Minibinder against large ribosomal subunit protein uL6: what each substitution did at the interface

The target is large ribosomal subunit protein uL6, and the binder is a 79-residue minibinder.

Target sequence: MSRVGKKPIAVPSGVDFSVKDNVVTVKGPKGTLTKEFNNNITIKLEDGHITVERPNDEPFMRAIHGTTRALINNMVKGVHEGYRKTLTLVGVGYRAATKGKGLEISLGYSHPVIIDEIPGITFSVEKNTTIHIDGVEKELVGQVAANIRAKRPPEPYKGKGVKYADEHIRRKEGKKS

Starting binder sequence: MMELYEEFFEAKKSPEAMELYEEMKRVVDSYGGRPLSQEVLERLLRKAYEVFKDDPDAFHRVVSYLQNYRQYLRERRQQ

This is the structural model for those sequences.
């Protein structure tokens, strides 16, 4: 039995956690999230700590248990600190600016890439080449970042395109032979 | 803005992942915004486990979607 898989989640000050009928609500300085979880998993708040328990050790149930703990942990951190993904534009003339609550991105195409406002997401741009994507829901922030990167992924020779700020791009150093 | 797996890497990882995506879409569409029955939900979750048991991040996303798909559908209707 793994002690890491059963480790309680501490609720930070400033975050309110509640659960009823396996619907979890967390509220914090960055916002509020509500999600429903599998009815077989027991979720409790005890002495400022969230515990997640499974009814048996069936492999499927162990997976649902671990997923439930991970998702609740993401919700708590999200409403407390928020999640941010940062993208960097690499290439001459590639630039971004906010457009209302969305983005306009010049990526060398014949027309700019327009990203409309996404509920739960805040865009910001630094020095026209750095895009910050902020939100409380980790999964949404990650998805939005991946979708924007996909508009022009980094190419292998000069690394031109949209990359994650912490992404290591393996570049080809010239032609083979 | 958000499609189940058409823009997610998970559906493109294998034929089995694509088949699961298609089944999930058919089932969710047939419910028209109503909650899935617990029997149907568990059946889909068990299929997702078999498809993604070696990819916990993918499994987390599928589980979150299936248990909360009505919230995601409301977001999509604004498209």

Every structure and every binding effect described here was computed, not measured, so treat them as plausible predictions and no more.

The first variant was L45R + S64Y + Q67E, and the model said it left the interface with the target about intact, so the parent sequence stayed as it was. Leu45, on the binder's third helix, had rested against target Phe60. Arg45 still reached Phe60, added Ile64, and hydrogen-bonded to the backbone of Asn38. On the fourth helix, Ser64 had touched target Leu71; Tyr64 kept that contact and added Glu139 and a hydrogen bond to Glu137. Gln67 had hydrogen-bonded to the backbone of target Glu36 and Asn38, and Glu67 kept only Phe37. The likely reading is that new polar contacts at 45 and 64 offset those lost at 67.

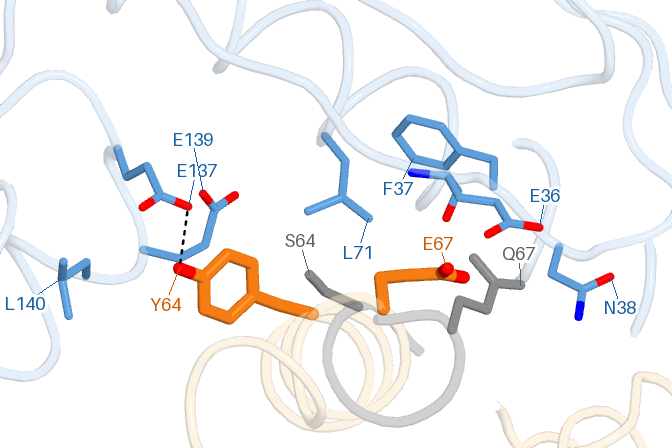
Close-up of S64Y and Q67E, with the old side chains in gray, the new ones in orange and target residues including Glu36, Asn38, Leu71 and Glu137 in blue. These views use one predicted model apiece and draw its polar contacts as dashes; the text counts only contacts that most of the models share.

Next came Y31H + L41Y. Under this variant, interaction with the target was predicted to be disfavoured, and the parent sequence was kept. Residue 31 is on the second helix and residue 41 on the third, and neither had a steady target contact before or after. The binder did settle differently: Gln67 lost its contacts with target Asn38, while binder Arg74 formed a salt bridge with Glu36. The direct contacts of the two substituted residues don't explain the result, and nothing here separates one substitution from the other.

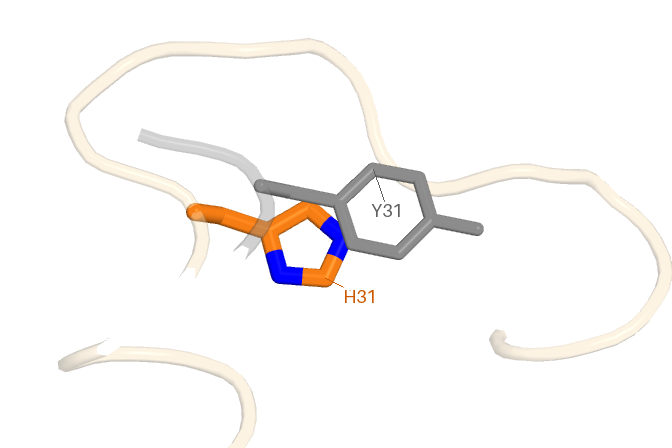
Close-up of Y31H, with the old binder laid onto the new pose and no target residue close enough to be drawn.

For E7A + L45M + Q71E, the predicted binding call against the target was a loss, and the parent sequence carried on unchanged. Glu7, on the first helix, had hydrogen-bonded to target Asn147. Ala7 has no polar group in its side chain to do that, and it made only slight contact with Asn147 and Gln143. Met45 still sat against Phe60, as Leu45 had. Residue 71, on the fourth helix, went from a faint touch on Thr34 to nothing steady. Losing the polar contact at 7 may have contributed, but Phe8 also came away from Gln143 as the pose moved, so the blame can't be pinned on one residue.

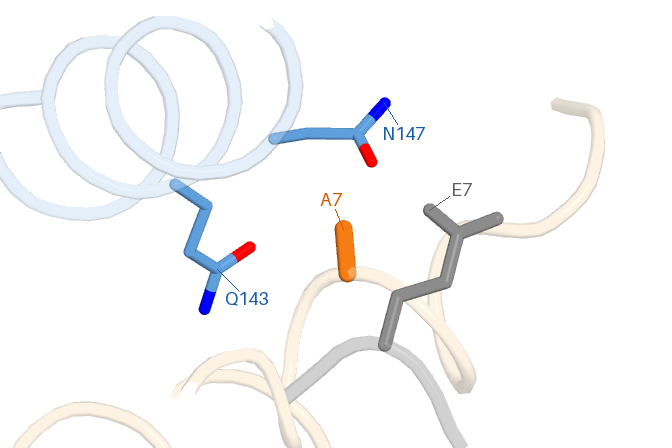
Close-up of E7A, with target residues Gln143 and Asn147.

Q38Y + E42D + Q67E was predicted to render the binder less potent at binding the target, so it was not carried forward. Residues 38 and 42 are on the third helix, near the target's asparagine loop. Tyr38 touched Asn39 as lightly as Gln38 had, and Asp42, one carbon shorter than Glu42, kept a slight contact with Phe60 but not with Asn40. Glu67 again lost the hydrogen bonds to the backbone of Glu36 and Asn38. An acidic side chain close to target Glu36 is probably less comfortable than a neutral one, though the first variant carried the same substitution without a clear penalty.

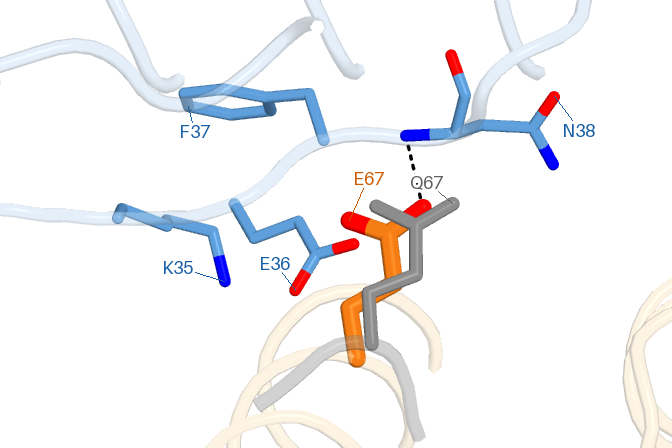
Close-up of Q67E, with target residues Lys35, Glu36, Phe37 and Asn38.

With E7T + E42Y + F59A, the model said the interface with the target was weakened, and the parent sequence held. Thr7 touched Asn147 but no longer hydrogen-bonded to it. Tyr42 made fuller contact with target Asn38 and Phe60 than Glu42 had. Phe59, on the fourth helix, had been set against Ala63, Ile64 and Thr67; Ala59 barely reached Thr67. Cutting a large aromatic side chain down to a methyl group plausibly gave up nonpolar contact that the extra reach of Tyr42 didn't make good, but the three substitutions were only tested together.

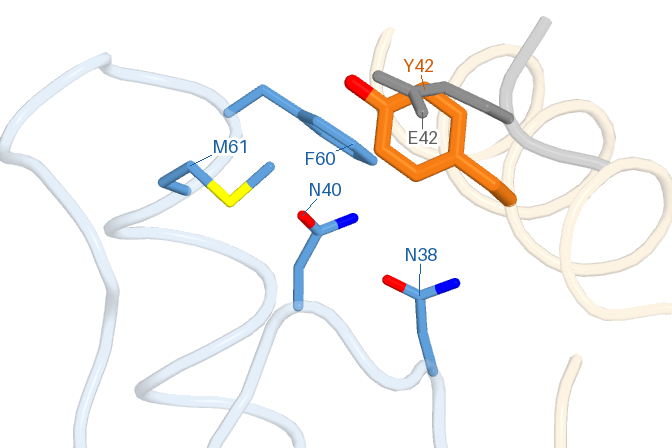
Close-up of E42Y, with target residues Asn38, Asn40, Phe60 and Met61.

Under the E7Q + E42N + R76K variant, interaction with the target was predicted to be roughly unaffected, so the parent sequence was retained. Gln7 lost the hydrogen bond to Asn147 and just grazed Gln143. Asn42 went the other way, gaining a hydrogen bond to target Asn38 where Glu42 had made only slight contacts. Residue 76, near the end of the fourth helix, had no steady target contact as Arg or as Lys. A neutral amide facing the target's Asn-rich loop is a sensible chemical match, and it may have balanced the loss at 7.

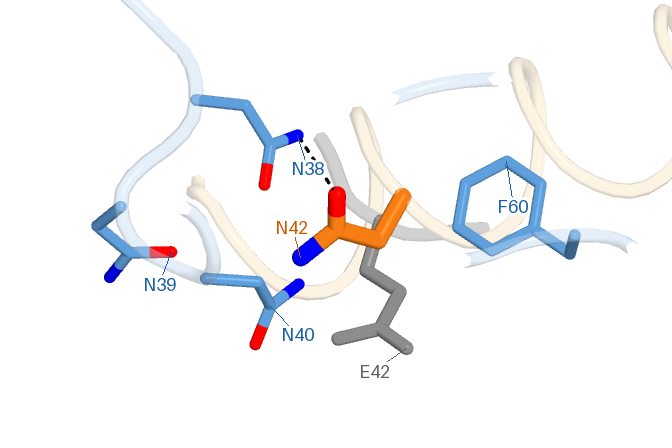
Close-up of E42N, with target residues Asn38, Asn39, Asn40 and Phe60.

The predicted binding call for M2R + Q38L + F59A was a large loss, and the parent sequence stayed in place. The model could not settle on a reliable placement for this variant, so there are no new contacts to interpret. Beforehand, Met2 had no steady target contact, Gln38 lightly touched Asn39, and Phe59 covered Ala63, Ile64 and Thr67. Removing that aromatic side chain is a reasonable suspect, since F59A was also part of the previous weakened variant, but both times it came with other substitutions.

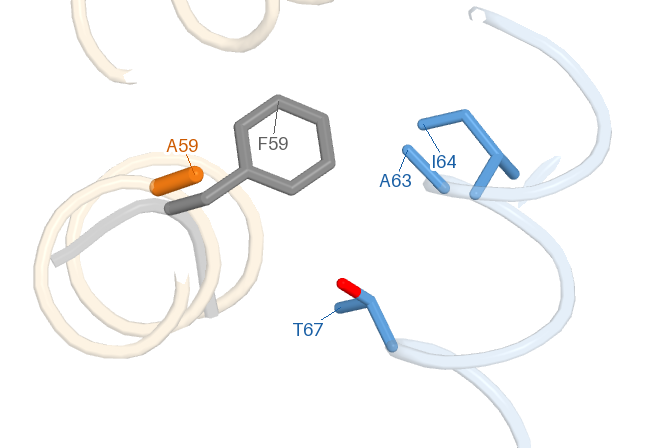
Close-up of F59A, with the variant laid onto the earlier design's pose and target residues Ala63, Ile64 and Thr67.

M1F + Y49L was predicted to render the binder less potent at binding the target, and it was dropped. Met1, in the loop before the first helix, had only brushed target Leu140, and Phe1 had no steady contact. Tyr49, on the third helix, had lain against Pro59, Phe60 and Ala63. Leu49 kept Phe60 and Ala63 but lost Pro59, perhaps because leucine is smaller and lacks the aromatic ring. Gln67 also gave up its hydrogen bonds to the target backbone, so Y49L may not be the whole story.

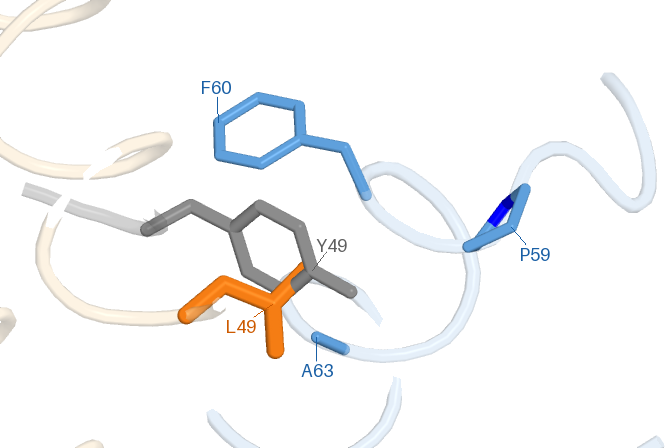
Close-up of Y49L, with target residues Pro59, Phe60 and Ala63.

For L4I + S64A, the model said the interface with the target was strengthened, so both substitutions entered the parent sequence. Leu4, on the first helix, had no steady target contact. Ile4 sat against Ile118, Gln143 and Val144, and its backbone hydrogen-bonded to Asn147. Ala64 swapped the contact with Leu71 for one with Glu139. The pose shifted too, and Gln38 now hydrogen-bonded to Asn38 and to the backbone of Asn39. A nonpolar side chain next to Ile118 and Val144 makes chemical sense, but the share owed to each substitution is unknown.

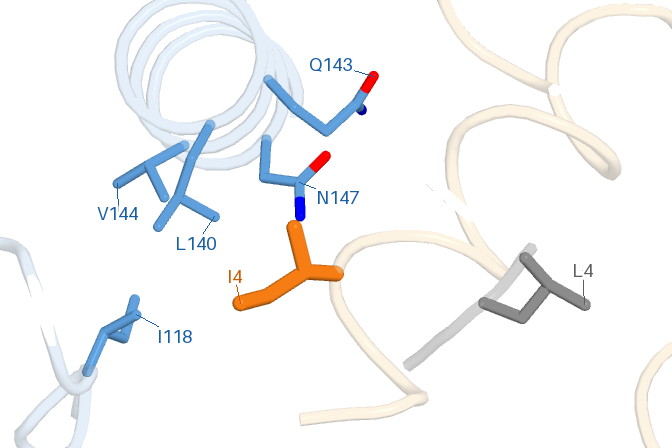
Close-up of L4I, with the old binder laid onto the new pose and target residues Ile118, Leu140, Gln143, Val144 and Asn147.

Working from that new parent, E7R + L41V + L45R came next. Under this variant, interaction with the target was predicted to be strongly disfavoured, and the parent sequence was kept. Glu7 had been touching Asn147, Leu41 had been against Asn38, and Leu45 had covered Asn38, Phe60 and Ile64. No trustworthy placement came out for the variant, so its contacts can't be compared. Putting a charge at 45 beside Phe60 and Ile64 could be costly, yet L45R had been tolerated in the first variant, so the cause remains open.

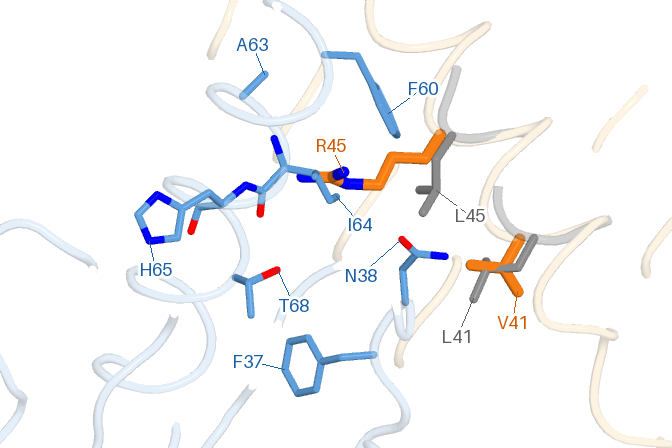
Close-up of L45R and L41V, with the variant laid onto the earlier design's pose and target residues including Asn38, Phe60 and Ile64.

E7Q + E42N was then tried without a third substitution. The predicted binding call was a loss, and the parent sequence didn't change. Gln7 made only slight contact with Gln143 and Asn147. Asn42 hydrogen-bonded to both Asn38 and Asn40, whereas Glu42 had bonded to Asn40 and rested on Phe60. Elsewhere, Gln38 lost its hydrogen bond to Asn38, and Leu41 moved off that same residue. The extra bond at 42 may simply have replaced contacts its neighbours were already making.

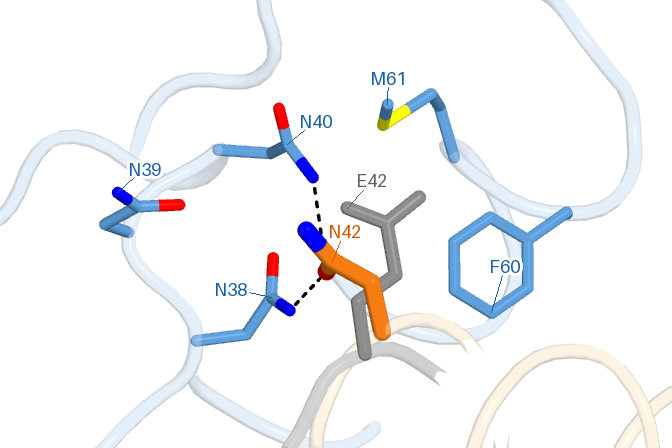
Close-up of E42N, with target residues Asn38, Asn39, Asn40, Phe60 and Met61.

L36F + E42L + R46Q was predicted to render the binder less potent at binding the target, so the parent sequence stood. Residue 36, in the loop before the third helix, went from a faint touch on target Glu36 to no steady contact. Leu42 kept Phe60 but lost the hydrogen bond to Asn40. Arg46, on the third helix, had formed a salt bridge with Glu58; Gln46 still lay against Phe60, but an uncharged side chain can't form that bridge. Both polar losses are plausible contributors, with no way to rank them.

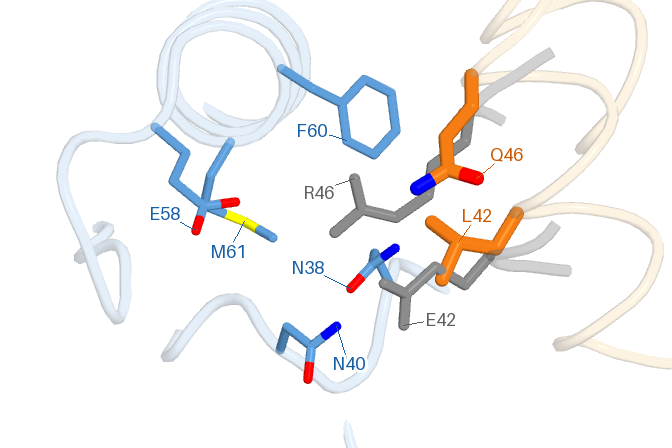
Close-up of E42L and R46Q, with target residues Asn38, Asn40, Glu58, Phe60 and Met61.

For E7Q + E42N + F59M, the model said the interface with the target was strengthened, and all three substitutions were carried forward. Gln7 now hydrogen-bonded to Gln143 and touched Asn147, and Asn42 bonded to Asn38 and Asn40. Met59 made only slight contact with Ile64 and Thr67, less than Phe59 had. Because E7Q + E42N had been tested alone on the same parent and was predicted to be worse, the difference can be put down to adding F59M. Its own contacts don't show why; a flexible side chain may fit more easily here than a rigid ring.

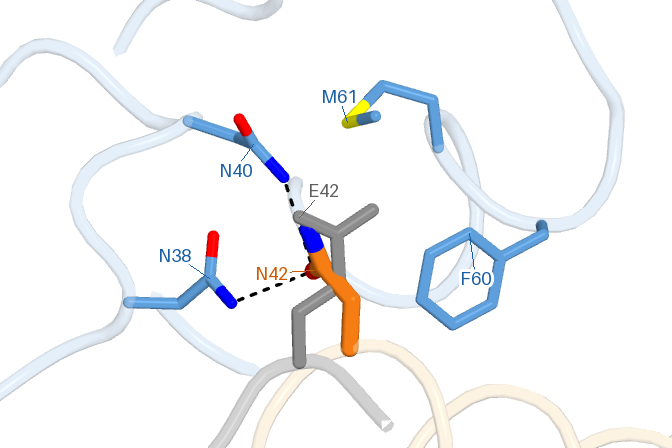
Close-up of E42N, with target residues Asn38, Asn40, Phe60 and Met61.

M59F + Q71H put the aromatic ring back. Under this variant, interaction with the target was predicted to be strongly disfavoured, and the parent sequence kept Met59. Phe59 regained Ala63 and Ile64, and Val63 regained Ile64 and Thr67. Against that, the backbone of Ile4 lost its hydrogen bond to Asn147, and Leu41 came off Asn38. His71 touched Thr34 slightly, where Gln71 had touched Lys35. More contact around 59 clearly didn't mean a better prediction, though Q71H may share the blame.

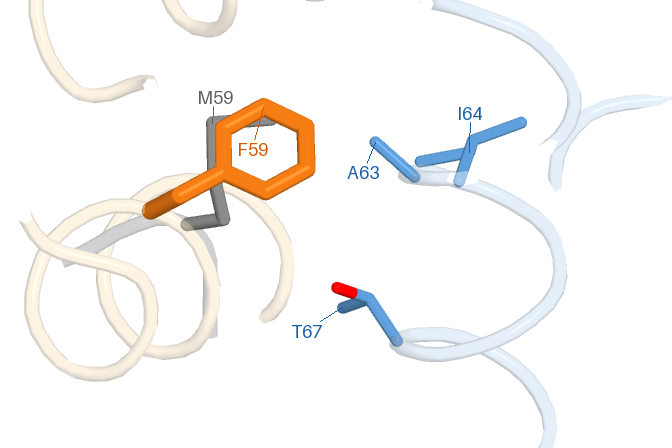
Close-up of M59F, with target residues Ala63, Ile64 and Thr67.

Last came M59F + Q71H + R76K, for which the predicted binding call was again a large loss; the parent sequence was retained. Phe59 made the same contacts with Ala63 and Ile64, and His71 now sat against Thr34. Ile4 lost Ile118, Leu41 lost Asn38, and Leu45 lost Ile64. Lys76 had no steady target contact, like Arg76 before it, and adding it didn't rescue the pair. The lost nonpolar contacts at 4 and 45 may be part of the reason.

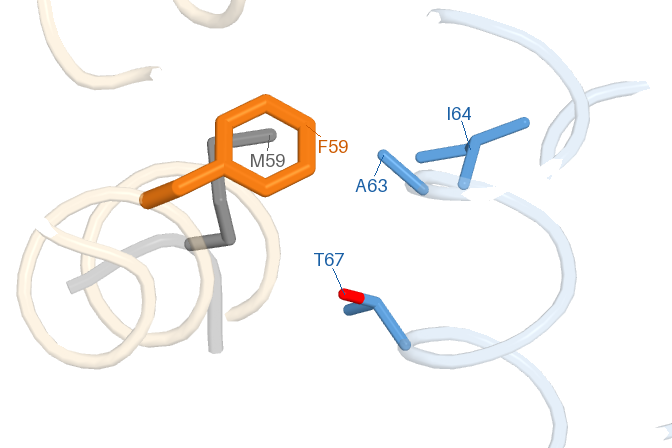
Close-up of M59F, with target residues Ala63, Ile64 and Thr67.

The best design overall was therefore the starting sequence with L4I + E7Q + E42N + F59M + S64A, predicted to be far better than the start.

Final binder sequence: MMEIYEQFFEAKKSPEAMELYEEMKRVVDSYGGRPLSQEVLNRLLRKAYEVFKDDPDAMHRVVAYLQNYRQYLRERRQQ

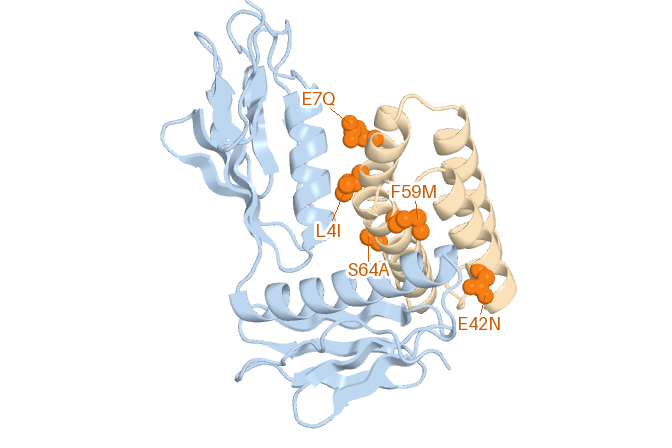
The whole final complex, with the target in pale blue, the binder in pale orange and the side chains that differ from the start as orange spheres.

So what does this target seem to want? Around target Phe60, the predictions favor nonpolar or aromatic side chains: Leu45, and Tyr49, which also covers Pro59 and Ala63. Beside them, Arg46 should stay positive to pair with Glu58. For the asparagine loop, they favor small or medium polar groups, Asn42 and Gln38, with Leu41 alongside; every variant that changed 38 or 41 came out worse, though never with that substitution alone. On the first helix, Ile4 suits the nonpolar patch by Ile118 and Leu140, and Gln7 suits Gln143 and Asn147, though its benefit appeared only together with Met59. On the fourth helix, neutral Gln67 keeps a bond to the backbone of Glu36, Asn68 reaches Lys35 and Glu137, and Arg70 pairs with Glu36.

The predictions advise against Ala at 59, and against Phe there once Gln7 and Asn42 are in place, with the caution that Q71H came along each time Phe was restored. They also give little support to an acid at 67, or to losing the charge at 46. Above all, judge a substitution by what the whole interface does, because extra contact at one position often came with losses at another.